A nanobody against a DUF6036 domain-containing protein

The surface this nanobody covers on its target, a DUF6036 domain-containing protein from an Aerophobetes bacterium, is made of several helices, the edge of a strand and nearby loops. It mixes aromatic and aliphatic side chains with acidic ones. All structures and outcomes described here come from computational prediction, and real binding may differ.

Target sequence: MNLDMKSVKRELLNLKRIGNRWERRLFFAAIISEFLQKKHQMDLVVVGGNAVEFYTLGSYSTEDIDIVVTNFGIVENLLQYLDFEKIDRIWYREDIDISIDPVGSELAGDPKRVSRVSIKDKTVQVIGLEDIIVDRLNALIHWKSEQDGLWAQEIVAIHQEDIDWKYLEQRCKKKQVTSALEEIKEKIKPEDERI

Starting nanobody: QVQLQESGGGLVQAGGSLRLSCAASGSIFSMLRAGWYRQAPGKQRELVAHSTSEIIMSYADSVKGRFTISRDNAKNTVYLQMNSLKPEDTAVYYCNARFRDADGGISKYWGQGTQVTVSS

Here is the predicted structure of the unmutated complex.
Amino acid sequence: MNLDMKSVKRELLNLKRIGNRWERRLFFAAIISEFLQKKHQMDLVVVGGNAVEFYTLGSYSTEDIDIVVTNFGIVENLLQYLDFEKIDRIWYREDIDISIDPVGSELAGDPKRVSRVSIKDKTVQVIGLEDIIVDRLNALIHWKSEQDGLWAQEIVAIHQEDIDWKYLEQRCKKKQVTSALEEIKEKIKPEDERI
Amino acid sequence: QVQLQESGGGLVQAGGSLRLSCAASGSIFSMLRAGWYRQAPGKQRELVAHSTSEIIMSYADSVKGRFTISRDNAKNTVYLQMNSLKPEDTAVYYCNARFRDADGGISKYWGQGTQVTVSS
């Protein structure tokens, strides 16, 4: 019997107290993240669409929680214990409406730039602001996803005061998406300092 | 359309506490991210804390454990409880918030700032 896993299963009951679905998904990721850190000294980073959902303040809608962890087997063992069903690569549990996808073992970005986010009494790591912008611009340019370009634009519009522009520009150059970033900069009005 | 007004600044001795408030008024559909930045003389403005929702918060490392951000969406108000103040916290504190417009756009606003001075 694993008492730490039982504690996680008990914590899942608290998910129903969160009415907002994107906050609920983030809180689930935080529950899992704290278990992995305490039991296995393993970091979890939320990436992909769920990170877009966070940075767009819930305007973006996604079904899956995409995570980066160094050992998929540990996470998958926990999810199996938590009564998740695996369909292809994705783990799903219908009664709580949570889908989770361990999508990689290496962060496509700078681990030192992750956002540490407090949600209720827990913390979770989310891919850094600049790195999620690059991720969405990469989808626009190299996968021809026009909608993801619009989401990159929204993220920039919401968070432009917090962007490390030198880092973002360097990353965009490496990913060959500089032209997309420049188009966004032209579309976004400067902060209006006049009242 | 929206105005932000900070209050609660002032002079306080090191180790003391202050509570800042930022009230939003005007045509508001919904408040998105809201938070506090600060700027000391001769330095760049830096993030202090922001609130993405009533339960999701982020803090600068330099204030974590000492400052607490909260918000009341019904009043369109953001608060910053500042405890264990240090002389290094001396700055003008600015409220910053983003609002969803009725047409789905995002508008952002800055307050005028409130001075916080922490004496030794």

Residues are numbered sequentially along each chain, not by an antibody scheme. At the start, the binder's CDR2 lies along the target's strand at Ser118 and Ile119 and against the helix bearing Trp22, Glu23 and Leu26. CDR1 meets the target's Leu57, while CDR3 reaches its Ile158 and Glu161. Each variant is made from the working design, the best so far, and compared with it. Substitutions always refer to the binder.

The substitution I28P, in CDR1, ranks better and is kept. Neither isoleucine nor proline makes lasting contact with the target here, although the binder's Lys108 gains a hydrogen bond to the backbone of the target's Ala157. Proline restricts the backbone and may steady the loop, but local contacts do not explain the gain.

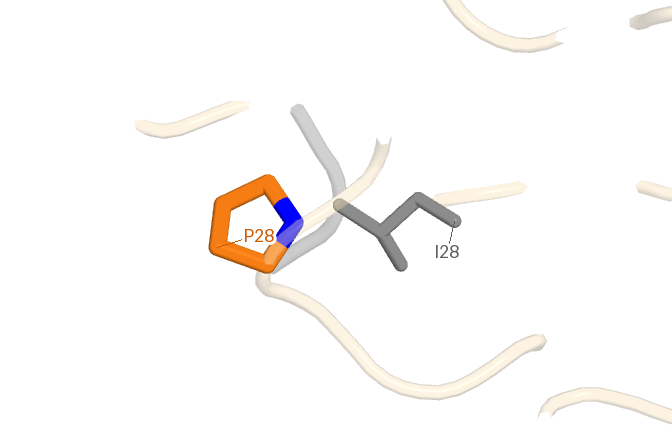
I28P is shown with no target residue near enough to draw; in the close-ups, old side chains are gray, new ones orange and target residues blue. Throughout, dashed lines are the polar contacts of just the one model drawn; the discussion ignores those that don't recur across predictions.

With S53A in CDR2 and Y109D in CDR3, the modelled interaction gets much weaker, and both are discarded. Ser53 donates a hydrogen bond to the target's Glu23, which alanine's side chain cannot do, while Tyr109 only grazes the target's Arg194. The model cannot place this variant reliably. Losing the hydroxyl is a plausible cause, but the new aspartate may also contribute.

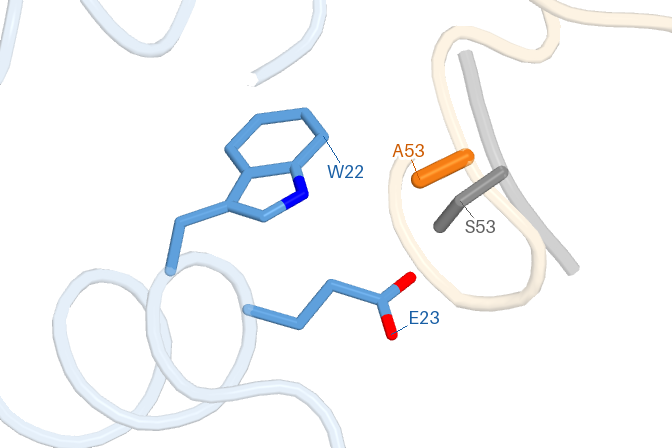
S53A beside the target's Trp22 and Glu23.

K108F, in CDR3, is far inferior by the score and is dropped. The lysine forms a salt bridge with the target's Glu161 as well as its bond to the Ala157 backbone. Phenylalanine can supply neither, and no dependable arrangement of the complex emerges, which suggests that this site calls for a charged hydrogen-bond donor.

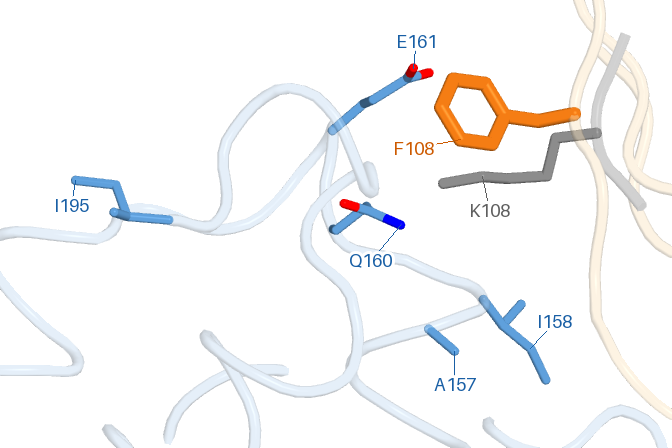
K108F with the target's Ala157, Ile158, Gln160 and Glu161.

Predicted affinity rises with R33Y in CDR1, which joins the working design. Arginine rests on the target's Leu57, hydrogen-bonds to His159 and pairs with Asp162, whereas tyrosine only brushes Leu57 and Asp162. Elsewhere in the binder, Arg98 takes up a salt bridge with Asp162, Thr52 settles against Leu57 and Lys108 against Ile158. The benefit may come from this rearrangement, with one arginine no longer crowding out another.

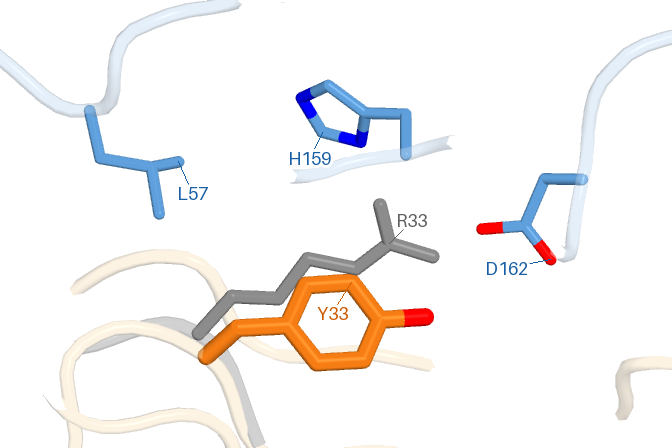
R33Y near the target's Leu57, His159 and Asp162.

Y59T, in CDR2, leaves the ranking essentially unchanged and is not adopted. Tyrosine makes only glancing contact with the target's Ser118, and threonine has no steady partner. The binder's Ile56 also loses touch with the target's Phe54. The ring at this peripheral position appears to contribute little.

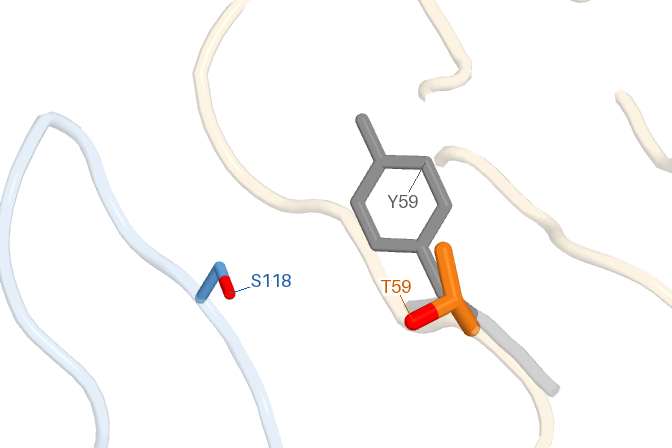
Y59T next to the target's Ser118.

The variant carrying S107Y in CDR3 ranks worse, so serine stays. Serine has no persistent contact with the target, while tyrosine lies against its Arg194, near the C terminus. An added contact is thus no guarantee of improvement, and the contacts leave this decline unexplained.

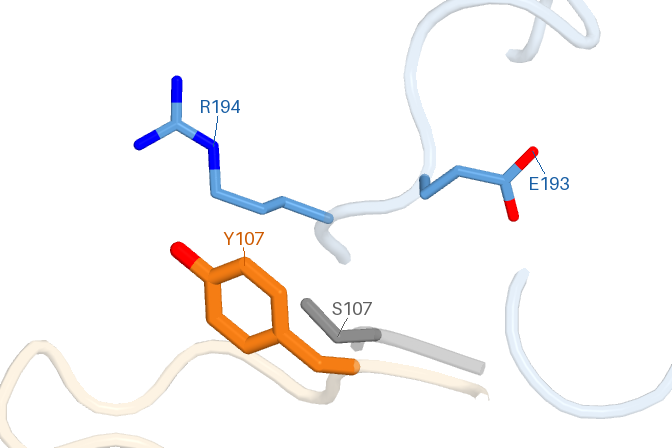
S107Y with the target's Glu193 and Arg194.

When R98W and R100Q are combined in CDR3, predicted affinity falls steeply, and the pair is rejected. Arg98 bonds to the backbone of the target's Ile158 and pairs with Glu161 and Asp162, while Arg100 bonds to Ser59 and pairs with Glu154. The variant's position on the target is uncertain. Removing two positive charges facing an acidic surface could be responsible, but their effects cannot be separated here.

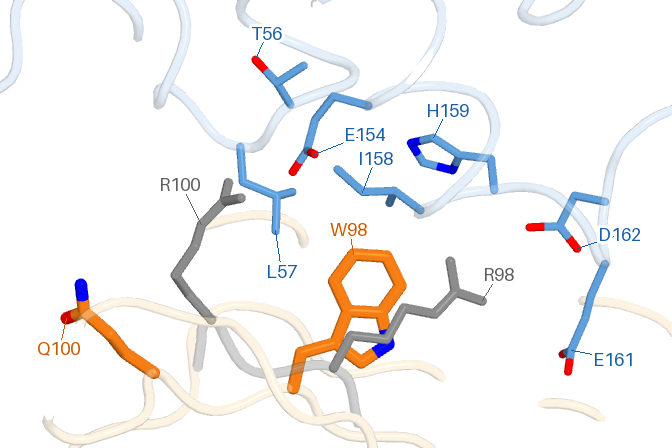
R98W and R100Q among target residues including Glu154, Ile158, Glu161 and Asp162.

L32V in CDR1 together with M57Y in CDR2 ranks about level, and neither is retained. Valine sits more fully on the target's Leu57 than leucine does. Tyrosine keeps methionine's main-chain hydrogen bond with the target's Ser118, leans on that residue and adds a bond to the Lys120 backbone, while the binder's Ile56 loses Phe54. The main-chain pairing evidently accepts either side chain, and the additions bring no net gain.

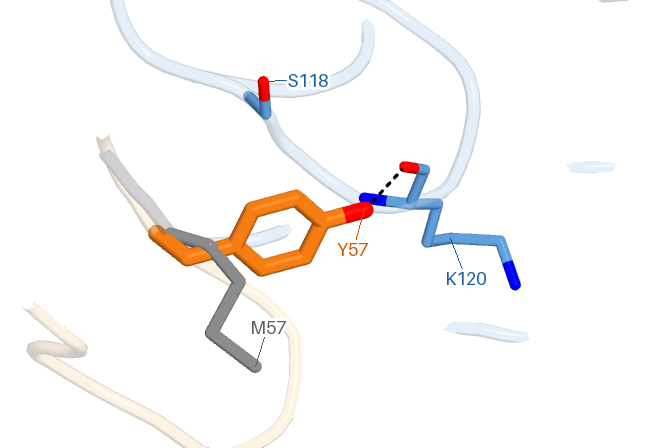
M57Y alongside the target's Ser118 and Lys120.

I55P, in CDR2, makes the modelled interaction far weaker and is discarded. Isoleucine nestles among the target's Ile18, Glu23, Ile119 and Lys120, and its main chain hydrogen-bonds with that of Lys120. Proline retains only the contact with Glu23. Lacking an amide hydrogen and constrained by its ring, it probably disrupts both the packing and the fit of the loop along the strand.

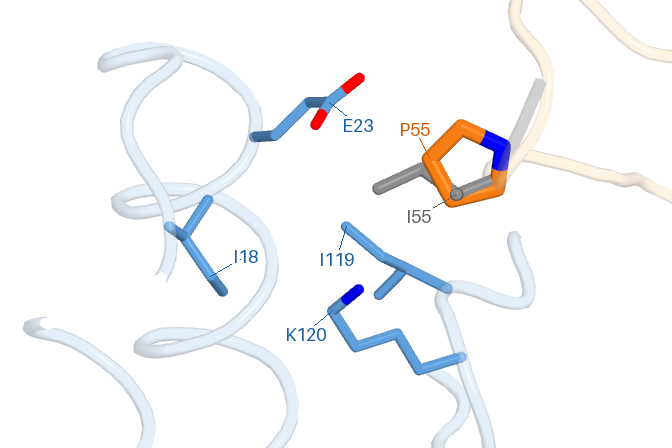
I55P with the target's Ile18, Glu23, Ile119 and Lys120.

The CDR2 substitution S58V is superior by the score and is carried forward. Serine scarcely reaches the target's Arg116 and Val117, whereas valine packs against Val117. A branched, nonpolar side chain that favors extended backbones plausibly suits this place beside the target's strand.

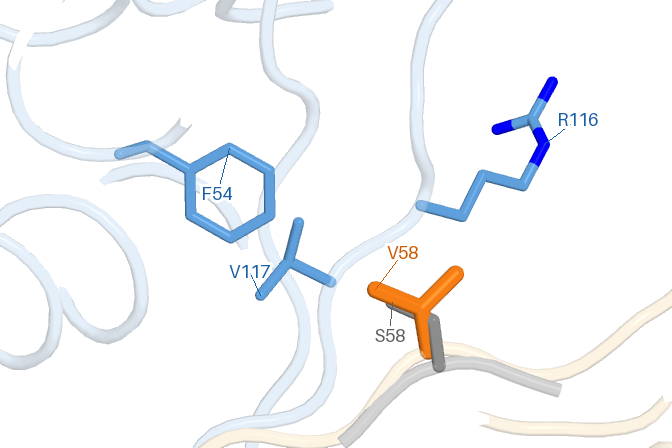
S58V near the target's Phe54, Arg116 and Val117.

With Y33L in CDR1 and T52Y in CDR2, the modelled interaction gets stronger, and both enter the working design. Tyr33 and Thr52 each rest on the target's Leu57 at this stage. Leu33 keeps that contact and extends to Ile158, while Tyr52 spans Phe54, Leu57 and His159. The binder's Lys108 gives up its contacts with Ile158 and bonds to Gln160. The pair seems to cover this largely hydrophobic patch more fully, though neither can be credited alone.

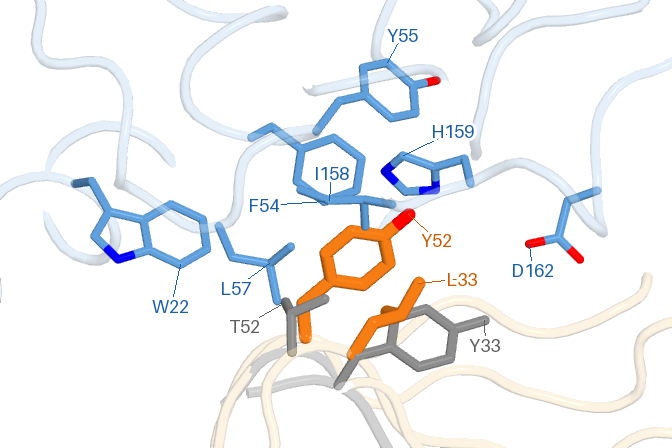
T52Y and Y33L with target residues including Phe54, Leu57, Ile158 and His159.

R98W on its own, in CDR3, leaves predicted affinity much as it is and is not taken up. Tryptophan trades arginine's bonds to the target's Ile158 backbone and Asp162 for packing on Ile158 and Ile195. The binder's framework Arg45 gains a salt bridge with Glu161, while Leu33 loses Ile158 and Arg100 loses Ser59 and Glu154. This tolerance casts suspicion on R100Q, or the combination, in the earlier double variant, but the working design has changed since then.

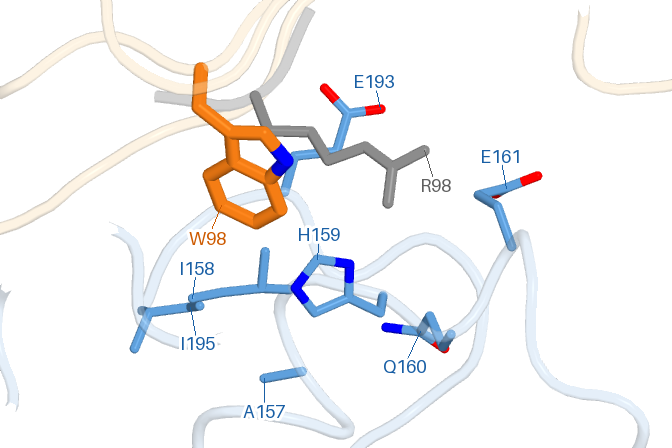
R98W with target residues including Ile158, Glu161 and Ile195.

The pairing of Y52T in CDR2 with K108D in CDR3 is inferior by the score and is set aside. Threonine touches the target's Trp22 and Leu57 but gives up tyrosine's contacts with Phe54 and His159. Aspartate forfeits lysine's bonds to Ala157, Gln160 and Glu161 and brings a negative charge close to that glutamate. The binder's Arg45 pairs with Glu161, while Leu33 loses Ile158 and Arg100 loses Ser59. Reduced packing and charge repulsion are both credible causes.

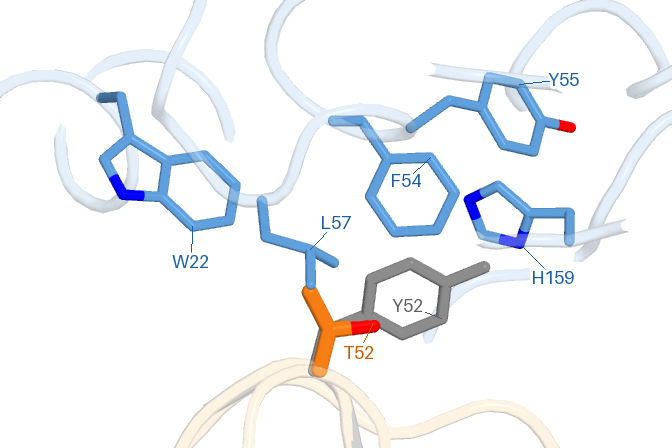
Y52T near the target's Trp22, Phe54, Leu57 and His159.

I56L, in CDR2, ranks about the same, and isoleucine remains. Leucine preserves contact with the target's Trp22, Glu23, Leu26 and Ile119 but misses Phe54, so either isomer seems to fill this hollow adequately. The binder's Arg100 loses Ser59, and Ile55 loses its packing and backbone bond with Lys120. The loss of that bond alone is therefore unlikely to explain the penalty for proline at position 55.

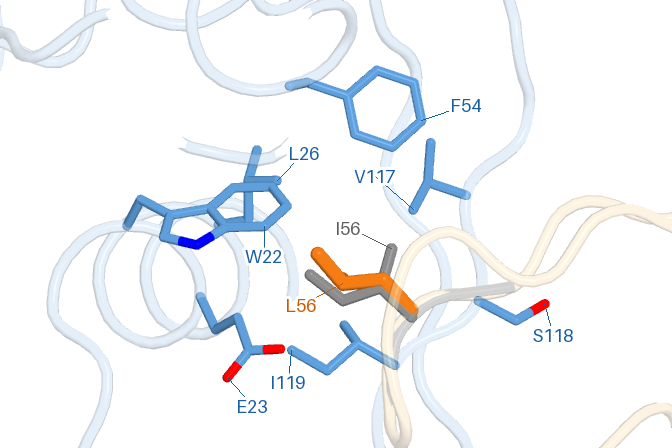
I56L among target residues including Trp22, Leu26, Phe54 and Ile119.

With H50N in CDR2, the modelled interaction holds steady, and the substitution is not kept. Histidine only skims the target's Asp162, while asparagine hydrogen-bonds to it. The binder's Lys108 meanwhile loses its bond to the Ala157 backbone, so the two changes may offset each other.

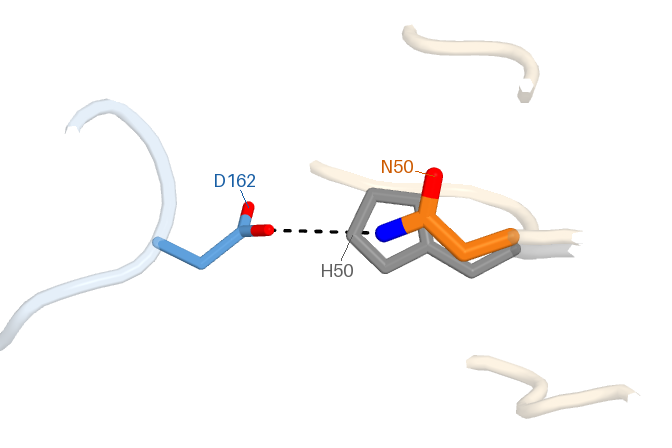
H50N beside the target's Asp162.

I55V in CDR2 with R98E in CDR3 produces no clear change in predicted affinity, and the working design stands. Valine keeps the target's Glu23 and Ile119 and the main-chain bond with Lys120, but no longer packs against Ile18 or Lys120. Glutamate lies on Ile158 without arginine's polar bonds. The binder's His50 bonds to Asp162, while Arg100 loses Ser59 and Lys108 loses Gln160. That even a charge reversal is tolerated suggests Arg98 is dispensable in this setting.

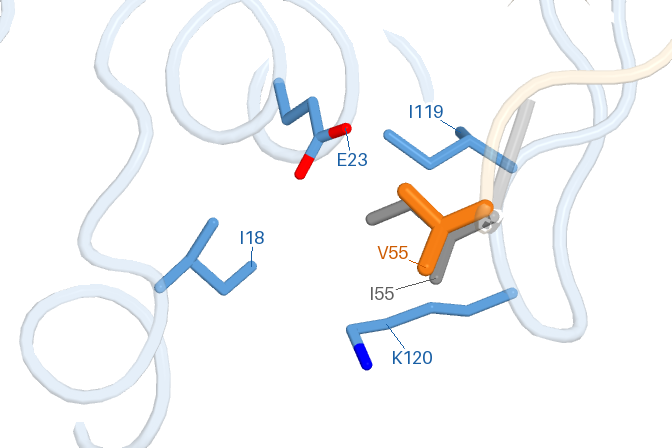
I55V with the target's Ile18, Glu23, Ile119 and Lys120.

The best design overall carries I28P, R33L (by way of tyrosine), T52Y and S58V. It ranks far better than the starting nanobody, and its interface is predicted with confidence.

Final nanobody: QVQLQESGGGLVQAGGSLRLSCAASGSPFSMLLAGWYRQAPGKQRELVAHSYSEIIMVYADSVKGRFTISRDNAKNTVYLQMNSLKPEDTAVYYCNARFRDADGGISKYWGQGTQVTVSS

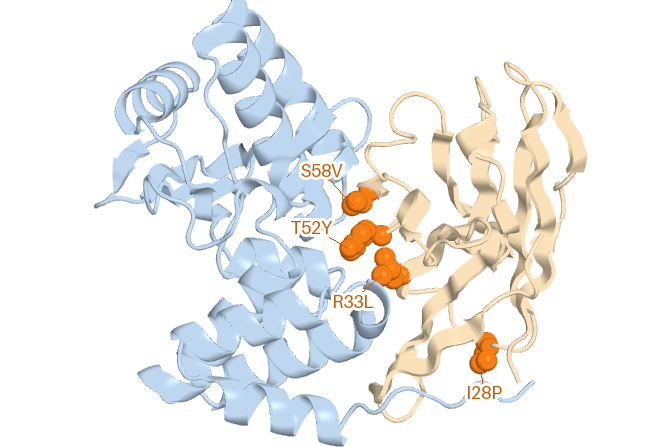
The final complex, with the target pale blue, the binder pale orange and the side chains that differ from the start as orange spheres.

The predictions favor a binder whose CDR2 runs along the target's strand, pairing with Ser118 and Lys120 through the main chain. This segment is best served by branched aliphatic side chains: at 55 against Ile119, at 56 in the hollow by Trp22 and Leu26, and at 58 on Val117. Leucine at 33 with tyrosine at 52 suits the target's Phe54, Leu57, Ile158 and His159, and proline is favored at 28, away from the interface. Around this core, the predictions support lysine at 108 facing Glu161 and, less conclusively, serine at 53 for Glu23 and arginine at 100 near Glu154. The final design also places Tyr37 on Asp162 and Ile106 on Ile158, though neither is varied. Binder positions 50, 59 and, in the later designs, 98 appear tolerant. The predictions disfavor proline at 55, tyrosine at 107, phenylalanine and probably an acidic residue at 108, and removing both CDR3 arginines together.